How does a small helical protein grip a surface where greasy side chains sit beside charged ones? The site on acyl-CoA-binding protein considered here poses that problem: a loop displays tryptophan and valine, while the helices nearby mix leucines with lysine and glutamate. Covering hydrocarbon is generally favorable, but taking water away from a polar group has a cost unless a new partner replaces it.

The target sequence: MTTFEEAAQKVKEFTKKPSNDELLSLYGLYKQGTDGDCNISEPWAVQVEAKAKYNAWNALKGTSKEDAKAKYVALYEQLATKYA

The starting design, a 93-residue minibinder: SNYLFRLQKELVRIAELFVKVYMDYGVSEKEAREKVERMVIGSEEEFYEIAAELIRIGKKLGVEDEIVKGVKRLKELKEIAHANLSEMLMSDD

Modelled complex:
């Protein structure tokens, strides 16, 4: 029964690093839940981090803010069993 | 960290140099940017194919030594960036 805001704070406190894919999934869901559909221009792919973040967020286009937040909490709970 | 941020900025500067080299040779900015991004995110084969093209252009434009140096450094920097993506993601908002 972790809230979205509590989950986002607790992700910052993980004692082990999740994988790149897990971190990008959390990022995309966070952005979709807070800002809605991706509304920035696609970055030049030489910007490795920015491009990965864009792809993760843009892939969620059409997901409601409510659903994205619920999915974020569910993913956090899975990852906490491995990384908290 | 400041280290990874500086390396990302250096990577972008080299990529911009290569775009300029293509454009000086007559390639459109759009096509040049597409080619150079393939050096960073594409296969190893794509990297070396584009590097060879840039070096040939550099010979014709009189800037070969700078391009060869940039190709070697870009390969190092892209590997560091990919290997440290998780650290960059954890340190960002």
């Amino acid at each position: 029964m972790t809230t979205f805001e509590e989950a986002a704070q607790k992700v910052k406190e993980f004692t082990k690093k999740p994988s790149n894919d897990e971190l990008l999934s959390l990022y995309g869901l966070y952005k979709q839940g807070t800002d809605g559909d991706c509304n920035i221009s696609e970055p030049w792919a030489v910007q490795v981090e920015a491009k990965a973040k864009y792809n993760a967020w843009n892939a969620l286009k059409g997901t409601s803010k409510e659903d994205a937040k619920a999915k974020y909490v569910a993913l956090y709970e899975q990852l906490a069993t491995k990384y908290a | 960290s400041n280290y990874l941020f500086r390396l990302q900025k250096e990577l972008v500067r080299i990529a911009e140099l290569f775009v300029k080299v293509y454009m000086d040779y007559g390639v459109s900015e759009k096509e040049a940017r597409e080619k150079v991004e393939r050096m960073v995110i594409g296969s190893e084969e794509e990297f070396y194919e584009i590097a060879a093209e840039l070096i040939r252009i550099g010979k014709k434009l009189g800037v070969e030594d700078e391009i060869v140096k940039g190709v070697k450094r870009l390969k190092e920097l892209k590997e560091i960036a990919h290997a440290n993506l998780s650290e960059m993601l954890m340190s960002d908002d």

All structures and binding changes here are computed predictions, not laboratory measurements.

Binder helices 1 and 2 surround the target loop at Trp44, Ala45 and Val46, while helix 4 runs past the target's Val48 and Glu49 toward Asn20 and Leu23. Each step alters the running best, initially the starting design. Substituted residues always belong to the binder, and the partners they touch belong to the target.

Step 1 changes glutamine 8 to leucine, glutamate 37 to leucine and methionine 90 to phenylalanine. Gln8 grazes Val46, Gln47 and Val48, Glu37 lies against Trp44 and Ala45, and Met90 meets Leu23. Introduced into the running best, the trio produces a large loss in predicted binding. No reliable bound structure emerges, so the damage cannot be traced to any one substitution.

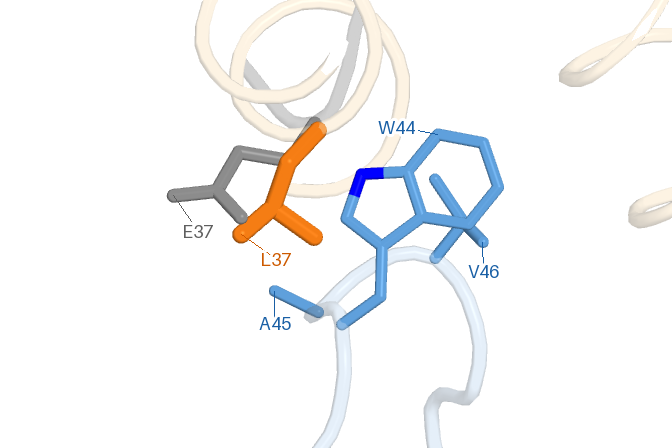
Glutamate 37 to leucine, overlaid on the earlier pose, with the old side chain gray, the new one orange and target Trp44, Ala45 and Val46 blue. Each close-up shows one of several predicted models, with close polar atoms joined by dashes; the description keeps to bonds found in a majority of the models.

Step 2 changes alanine 15 to glycine, glutamate 64 to lysine and aspartate 92 to tyrosine. Ala15 touches Trp44 and Val46, Glu64 has no consistent partner, and Asp92 pairs with Lys53 near the like-charged Glu49. Modelled engagement of the target persists essentially unchanged. Gly15 only brushes Trp44, Lys64 and Tyr92 make no lasting contact, and binder Gln8 settles against target Gln47. Losing both an attraction and a repulsion at position 92 may roughly cancel.

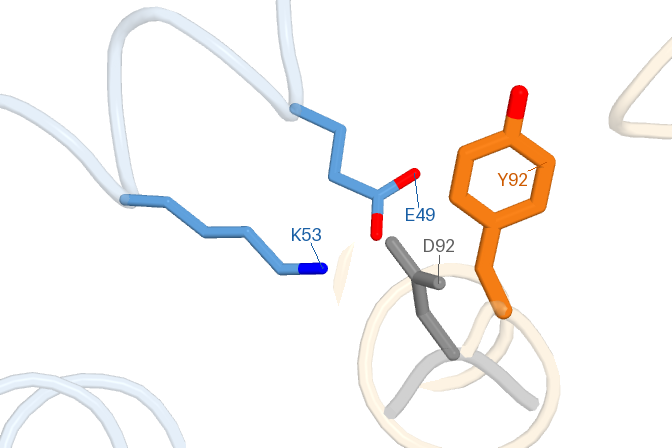
Aspartate 92 to tyrosine, with target Glu49 and Lys53.

Step 3 changes glutamate 16 to proline, methionine 88 to histidine and aspartate 92 to tyrosine. The original residues contact Trp44, Glu49 and Lys53, respectively. Predicted recognition of the target is far poorer than in the running best, and the variant cannot be placed with confidence. Proline, which interrupts a helix's backbone hydrogen bonds, is a plausible culprit, though the histidine may contribute.

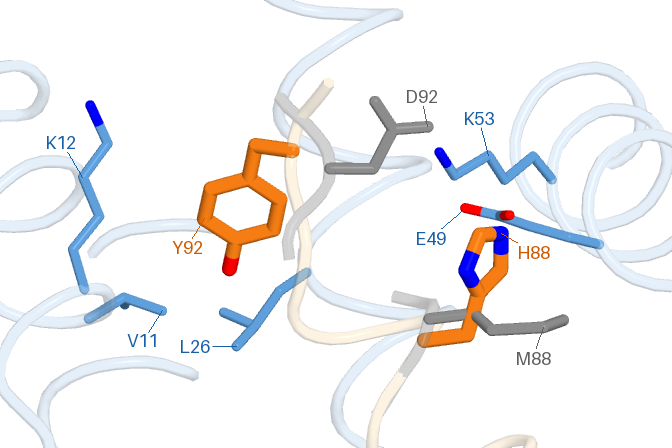
Aspartate 92 to tyrosine and methionine 88 to histidine, overlaid on the earlier pose near target Glu49 and Lys53.

Step 4 swaps two charges, arginine 33 to glutamate and glutamate 37 to arginine. Arg33 lies against Trp44 and shares a backbone hydrogen bond with it, while Glu37 covers Trp44 and Ala45. In silico, the swap should sharply lower affinity. No convincing complex forms. Net charge is unchanged, which suggests that the placement of these side chains matters.

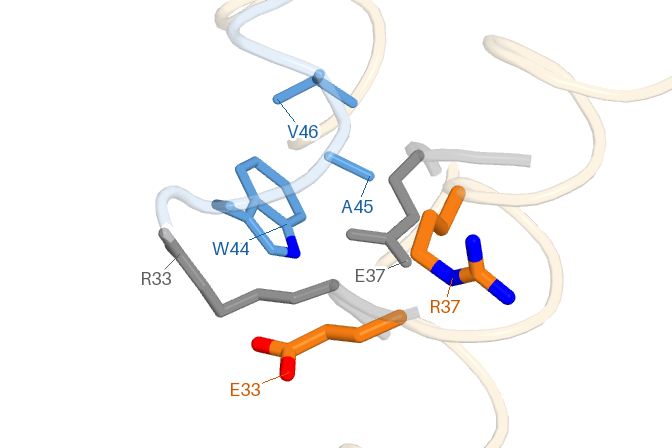
Glutamate 37 to arginine and arginine 33 to glutamate, with target Trp44, Ala45 and Val46.

Step 5 changes phenylalanine 5 to arginine, alanine 15 to glycine and serine 86 to alanine. Phe5 has no regular partner, Ala15 touches Trp44 and Val46, and Ser86 makes a backbone hydrogen bond with Asn20. The combination appears to improve predicted binding and becomes the running best. Ala86 keeps that bond and adds contact with Lys17, Gly15 skims Trp44, and Arg5 has no stable partner at this stage. Binder Gln8 now meets target Gln47 and hydrogen-bonds to the Val48 backbone. These additions may explain the gain, but no single substitution can claim it.

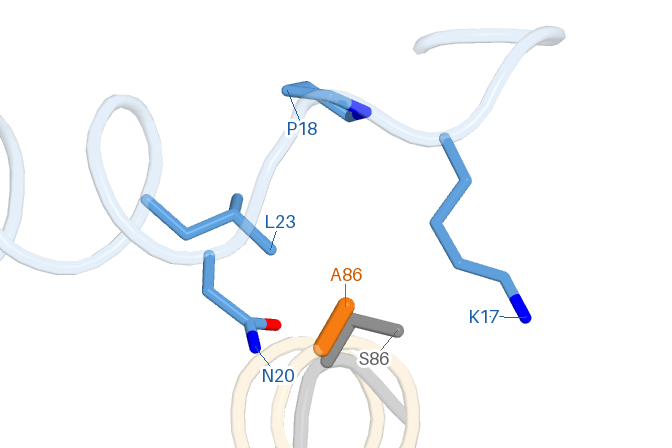
Serine 86 to alanine, with target Lys17, Pro18, Asn20 and Leu23.

Step 6 changes arginine 33 to phenylalanine, replacing a neighbor of Trp44. The substitution produces no appreciable change in computed binding. Phe33 retains both the packing and the backbone hydrogen bond, although binder Glu37 loses a bond to the target's Ala45 backbone. A positive charge at position 33 seems dispensable.

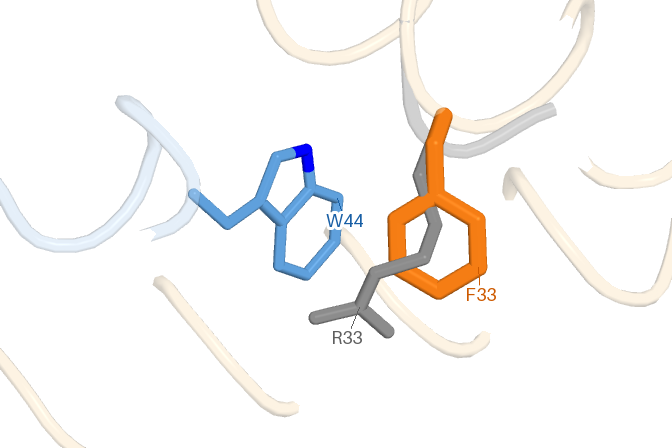
Arginine 33 to phenylalanine, with target Trp44.

Step 7 changes glycine 15, which lightly touches Trp44, to tryptophan. Predicted engagement wanes drastically, leaving no trustworthy bound arrangement. Both alanine and glycine fit here, so the likely problem is a bulky ring taking space that the target loop needs.

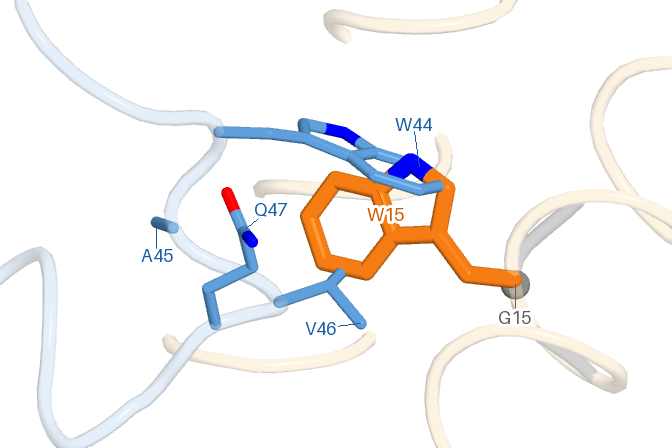
Glycine 15 to tryptophan, overlaid on the earlier pose beside target Trp44 through Gln47.

Step 8 changes leucine 4 to asparagine, alanine 86 to proline and methionine 90 to leucine. Leu4 has no persistent contact, Ala86 touches Lys17 and bonds with Asn20, and Met90 spans Lys17 and Leu23. Modelled recognition is poorer than in the running best. Asn4 stays unengaged and Leu90 keeps both partners, but Pro86 merely rests against Asn20. Binder Gln8, Leu11 and Glu37 also lose contacts with the target loop. The missing backbone bond at position 86 may be part of the cost.

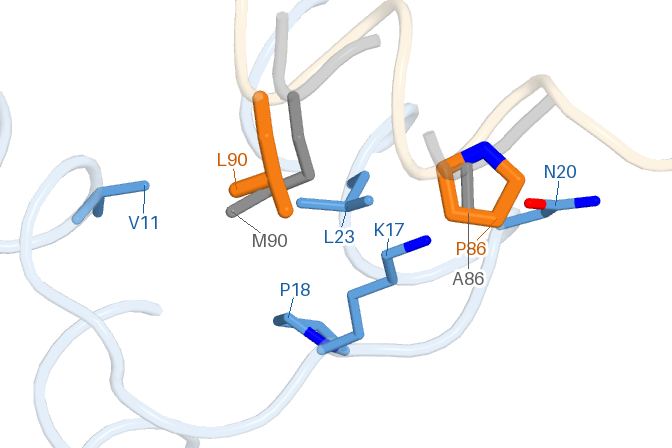
Alanine 86 to proline and methionine 90 to leucine, with target Lys17, Asn20 and Leu23.

Step 9 changes arginine 33 to lysine, again alongside Trp44. In silico, this should leave affinity about the same. Lys33 preserves the packing and the backbone bond, probably because its long hydrocarbon stem does the same job as arginine's.

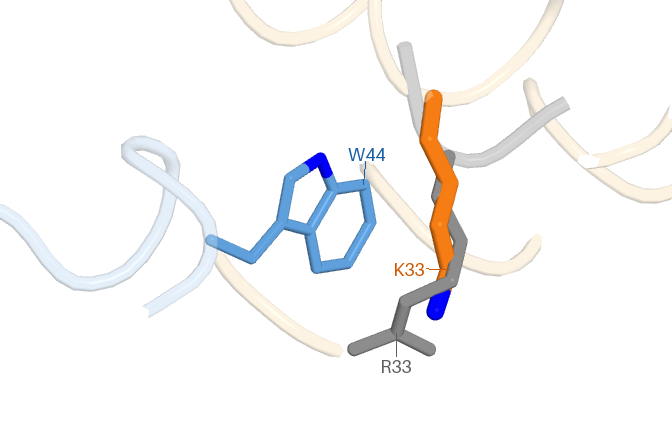
Arginine 33 to lysine, with target Trp44.

Step 10 changes leucine 11, which sits against Val46, to lysine. This appears to impair predicted binding severely. Lys11 still touches Val46, bonds to its backbone and forms a salt bridge with Glu49, and further contacts arise elsewhere. However, binder Gln8 loses its hold on target Val46, Gln47 and Val48. The lysine probably displaces that network while bringing a charge into a greasy spot, costs that the new contacts do not repay.

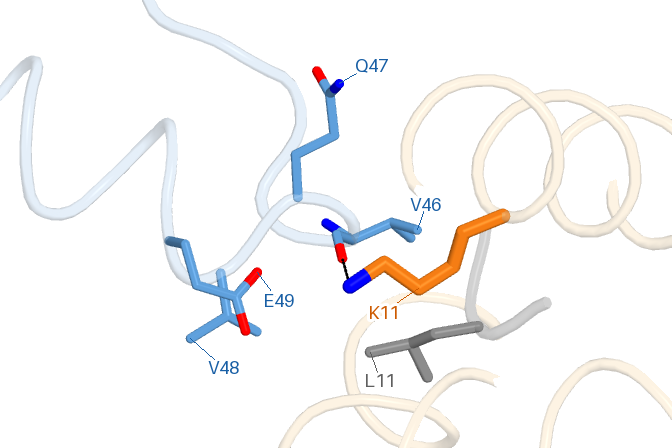
Leucine 11 to lysine, with target Val46 through Glu49.

Step 11 changes arginine 33 to isoleucine and alanine 81 to glutamine. Arg33 contacts Trp44, and Ala81 contacts Val48. Introduced into the running best, the pair produces a large loss in computed binding. Ile33 touches Trp44 without the backbone bond, while Gln81 touches Val48 and bonds to its backbone. Despite gains elsewhere, binder Gln8 again loses its network. Gln81 may compete with it, though the two substitutions cannot be separated.

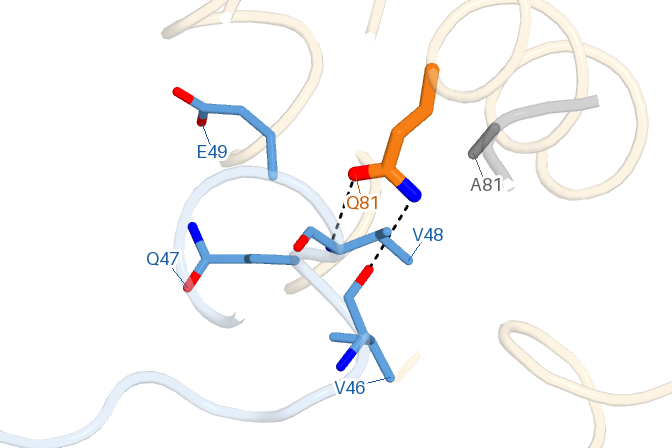
Alanine 81 to glutamine, with target Val46 through Glu49.

Step 12 changes leucine 11 to valine, alanine 86 to tyrosine and aspartate 92 to tryptophan. Leu11 meets Val46, Ala86 meets Lys17 and Asn20, and Asp92 pairs with Lys53. Modelled engagement falls steeply, with no dependable complex to inspect. Shorter reach at position 11 and crowding at 86 are both possible causes.

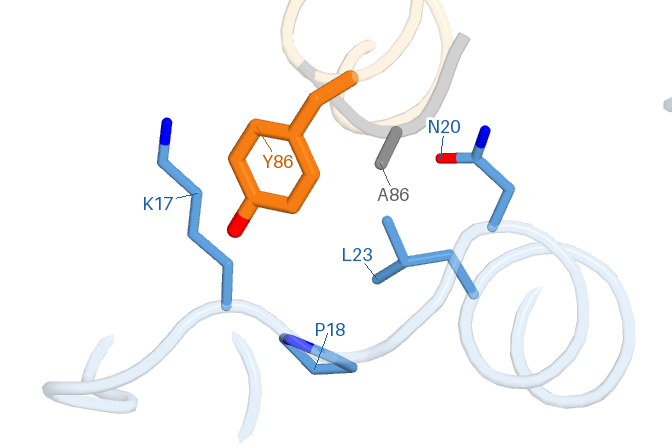
Alanine 86 to tyrosine, with target Lys17, Pro18, Asn20 and Leu23.

Step 13 changes leucine 11 to glycine and alanine 81 to tyrosine, replacing partners of Val46 and Val48, respectively. Predicted recognition is much poorer than in the running best. Tyr81 maintains contact with Val48, but Gly11 scarcely reaches Val46. Target Val48 also loses its bond to binder Gln8 and its contact with binder His82. A cavity at one position and excess bulk at the other could both contribute.

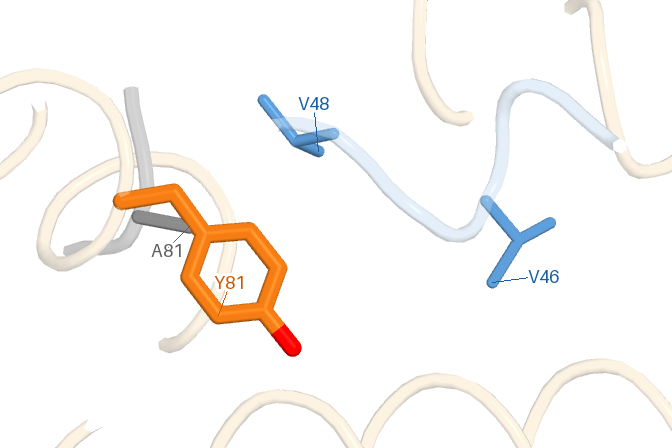
Alanine 81 to tyrosine, with target Val46 and Val48.

Step 14 changes leucine 74, a helix 4 residue without a consistent target contact, to phenylalanine. In silico, this should raise affinity, and it is carried forward. Phe74 reaches Val46, joining binder Leu11 and Val40 around it. The larger ring likely fills space that leucine leaves open.

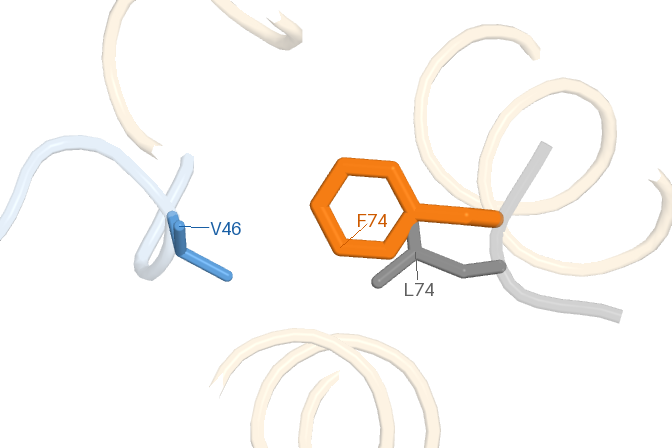
Leucine 74 to phenylalanine, with target Val46.

Step 15 changes alanine 81 to isoleucine and histidine 82 to lysine. Both original residues touch Val48, and His82 has a backbone hydrogen bond with Asn20. The pair appears to improve predicted binding and joins the running best. Ile81 rests against Val48, while Lys82 keeps only the Asn20 bond. Binder Val12 gains contact with target Gln47, as does binder Ala86 with target Asn20. Isoleucine may cover the valine more fully than alanine, without glutamine's polarity or tyrosine's bulk, but its effect is not isolated.

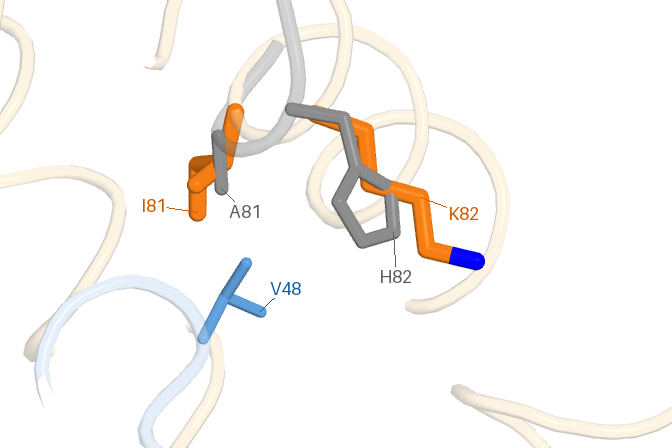
Histidine 82 to lysine and alanine 81 to isoleucine, with target Val48.

Step 16 changes leucine 11 to methionine, alanine 86 to proline and aspartate 92 to tyrosine. Leu11 touches Val46, Ala86 meets Lys17 and Asn20, and Asp92 now lacks a stable partner. Together they produce a loss in computed binding. Met11 reaches Val46 and Val48, and Tyr92 finds Tyr27, Tyr30 and Tyr72. Yet binder positions 82 and 86 both lose their backbone bonds with target Asn20, and contacts with target Lys17 and Ala45 drop away. As in step 8, proline may distort helix 4.

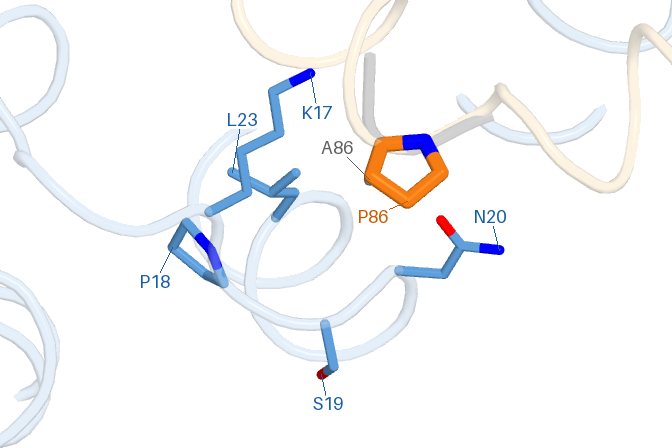
Alanine 86 to proline, with target Lys17 through Asn20 and Leu23.

Step 17 changes valine 12, which leans on Gln47, to isoleucine. Predicted engagement persists about unchanged, so valine stays. Ile12 touches the same residue, and its extra carbon apparently adds little.

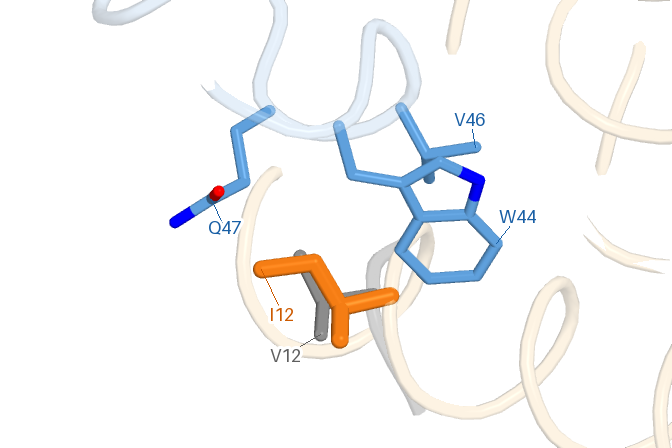
Valine 12 to isoleucine, with target Trp44, Val46 and Gln47.

The overall best comes from step 15, carries Arg5, Gly15, Phe74, Ile81, Lys82 and Ala86, and is predicted to bind far better than the start, with a confidently modelled interface.

Its sequence: SNYLRRLQKELVRIGELFVKVYMDYGVSEKEAREKVERMVIGSEEEFYEIAAELIRIGKKLGVEDEIVKGVKRFKELKEIIKANLAEMLMSDD

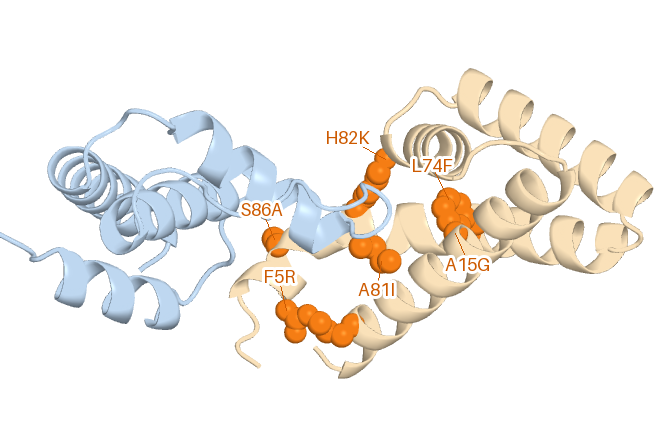
The final complex, with the target pale blue, the binder pale orange and side chains that differ from the start as orange spheres.

The predictions favor a binder that encloses the target's hydrophobic loop without crowding it. Target Val46 suits nonpolar partners, here Leu11, Val40 and Phe74, and target Val48 sits against Ile81. Target Trp44 lies among binder Glu16, Val19, Arg33, Val36 and Glu37. Position 33 accepts arginine, lysine or phenylalanine, whereas position 15 seems to need a small residue. Polar groups complete the fit: binder Gln8 and Glu37 bond to the target backbone, and in the final model binder Arg5 pairs with target Glu49.

Further along helix 4, the favored design keeps backbone bonds from Lys82 and the small Ala86 to target Asn20, while binder Leu85, Met88, Leu89 and Met90 cover the surface around target Leu23 and Glu49. The models argue most directly against lysine at position 11 and tryptophan at 15. With less certainty, they also disfavor shrinking Leu11, replacing Glu37, putting proline in the contact helices, and trading away Gln8's hydrogen bonds for new contacts elsewhere.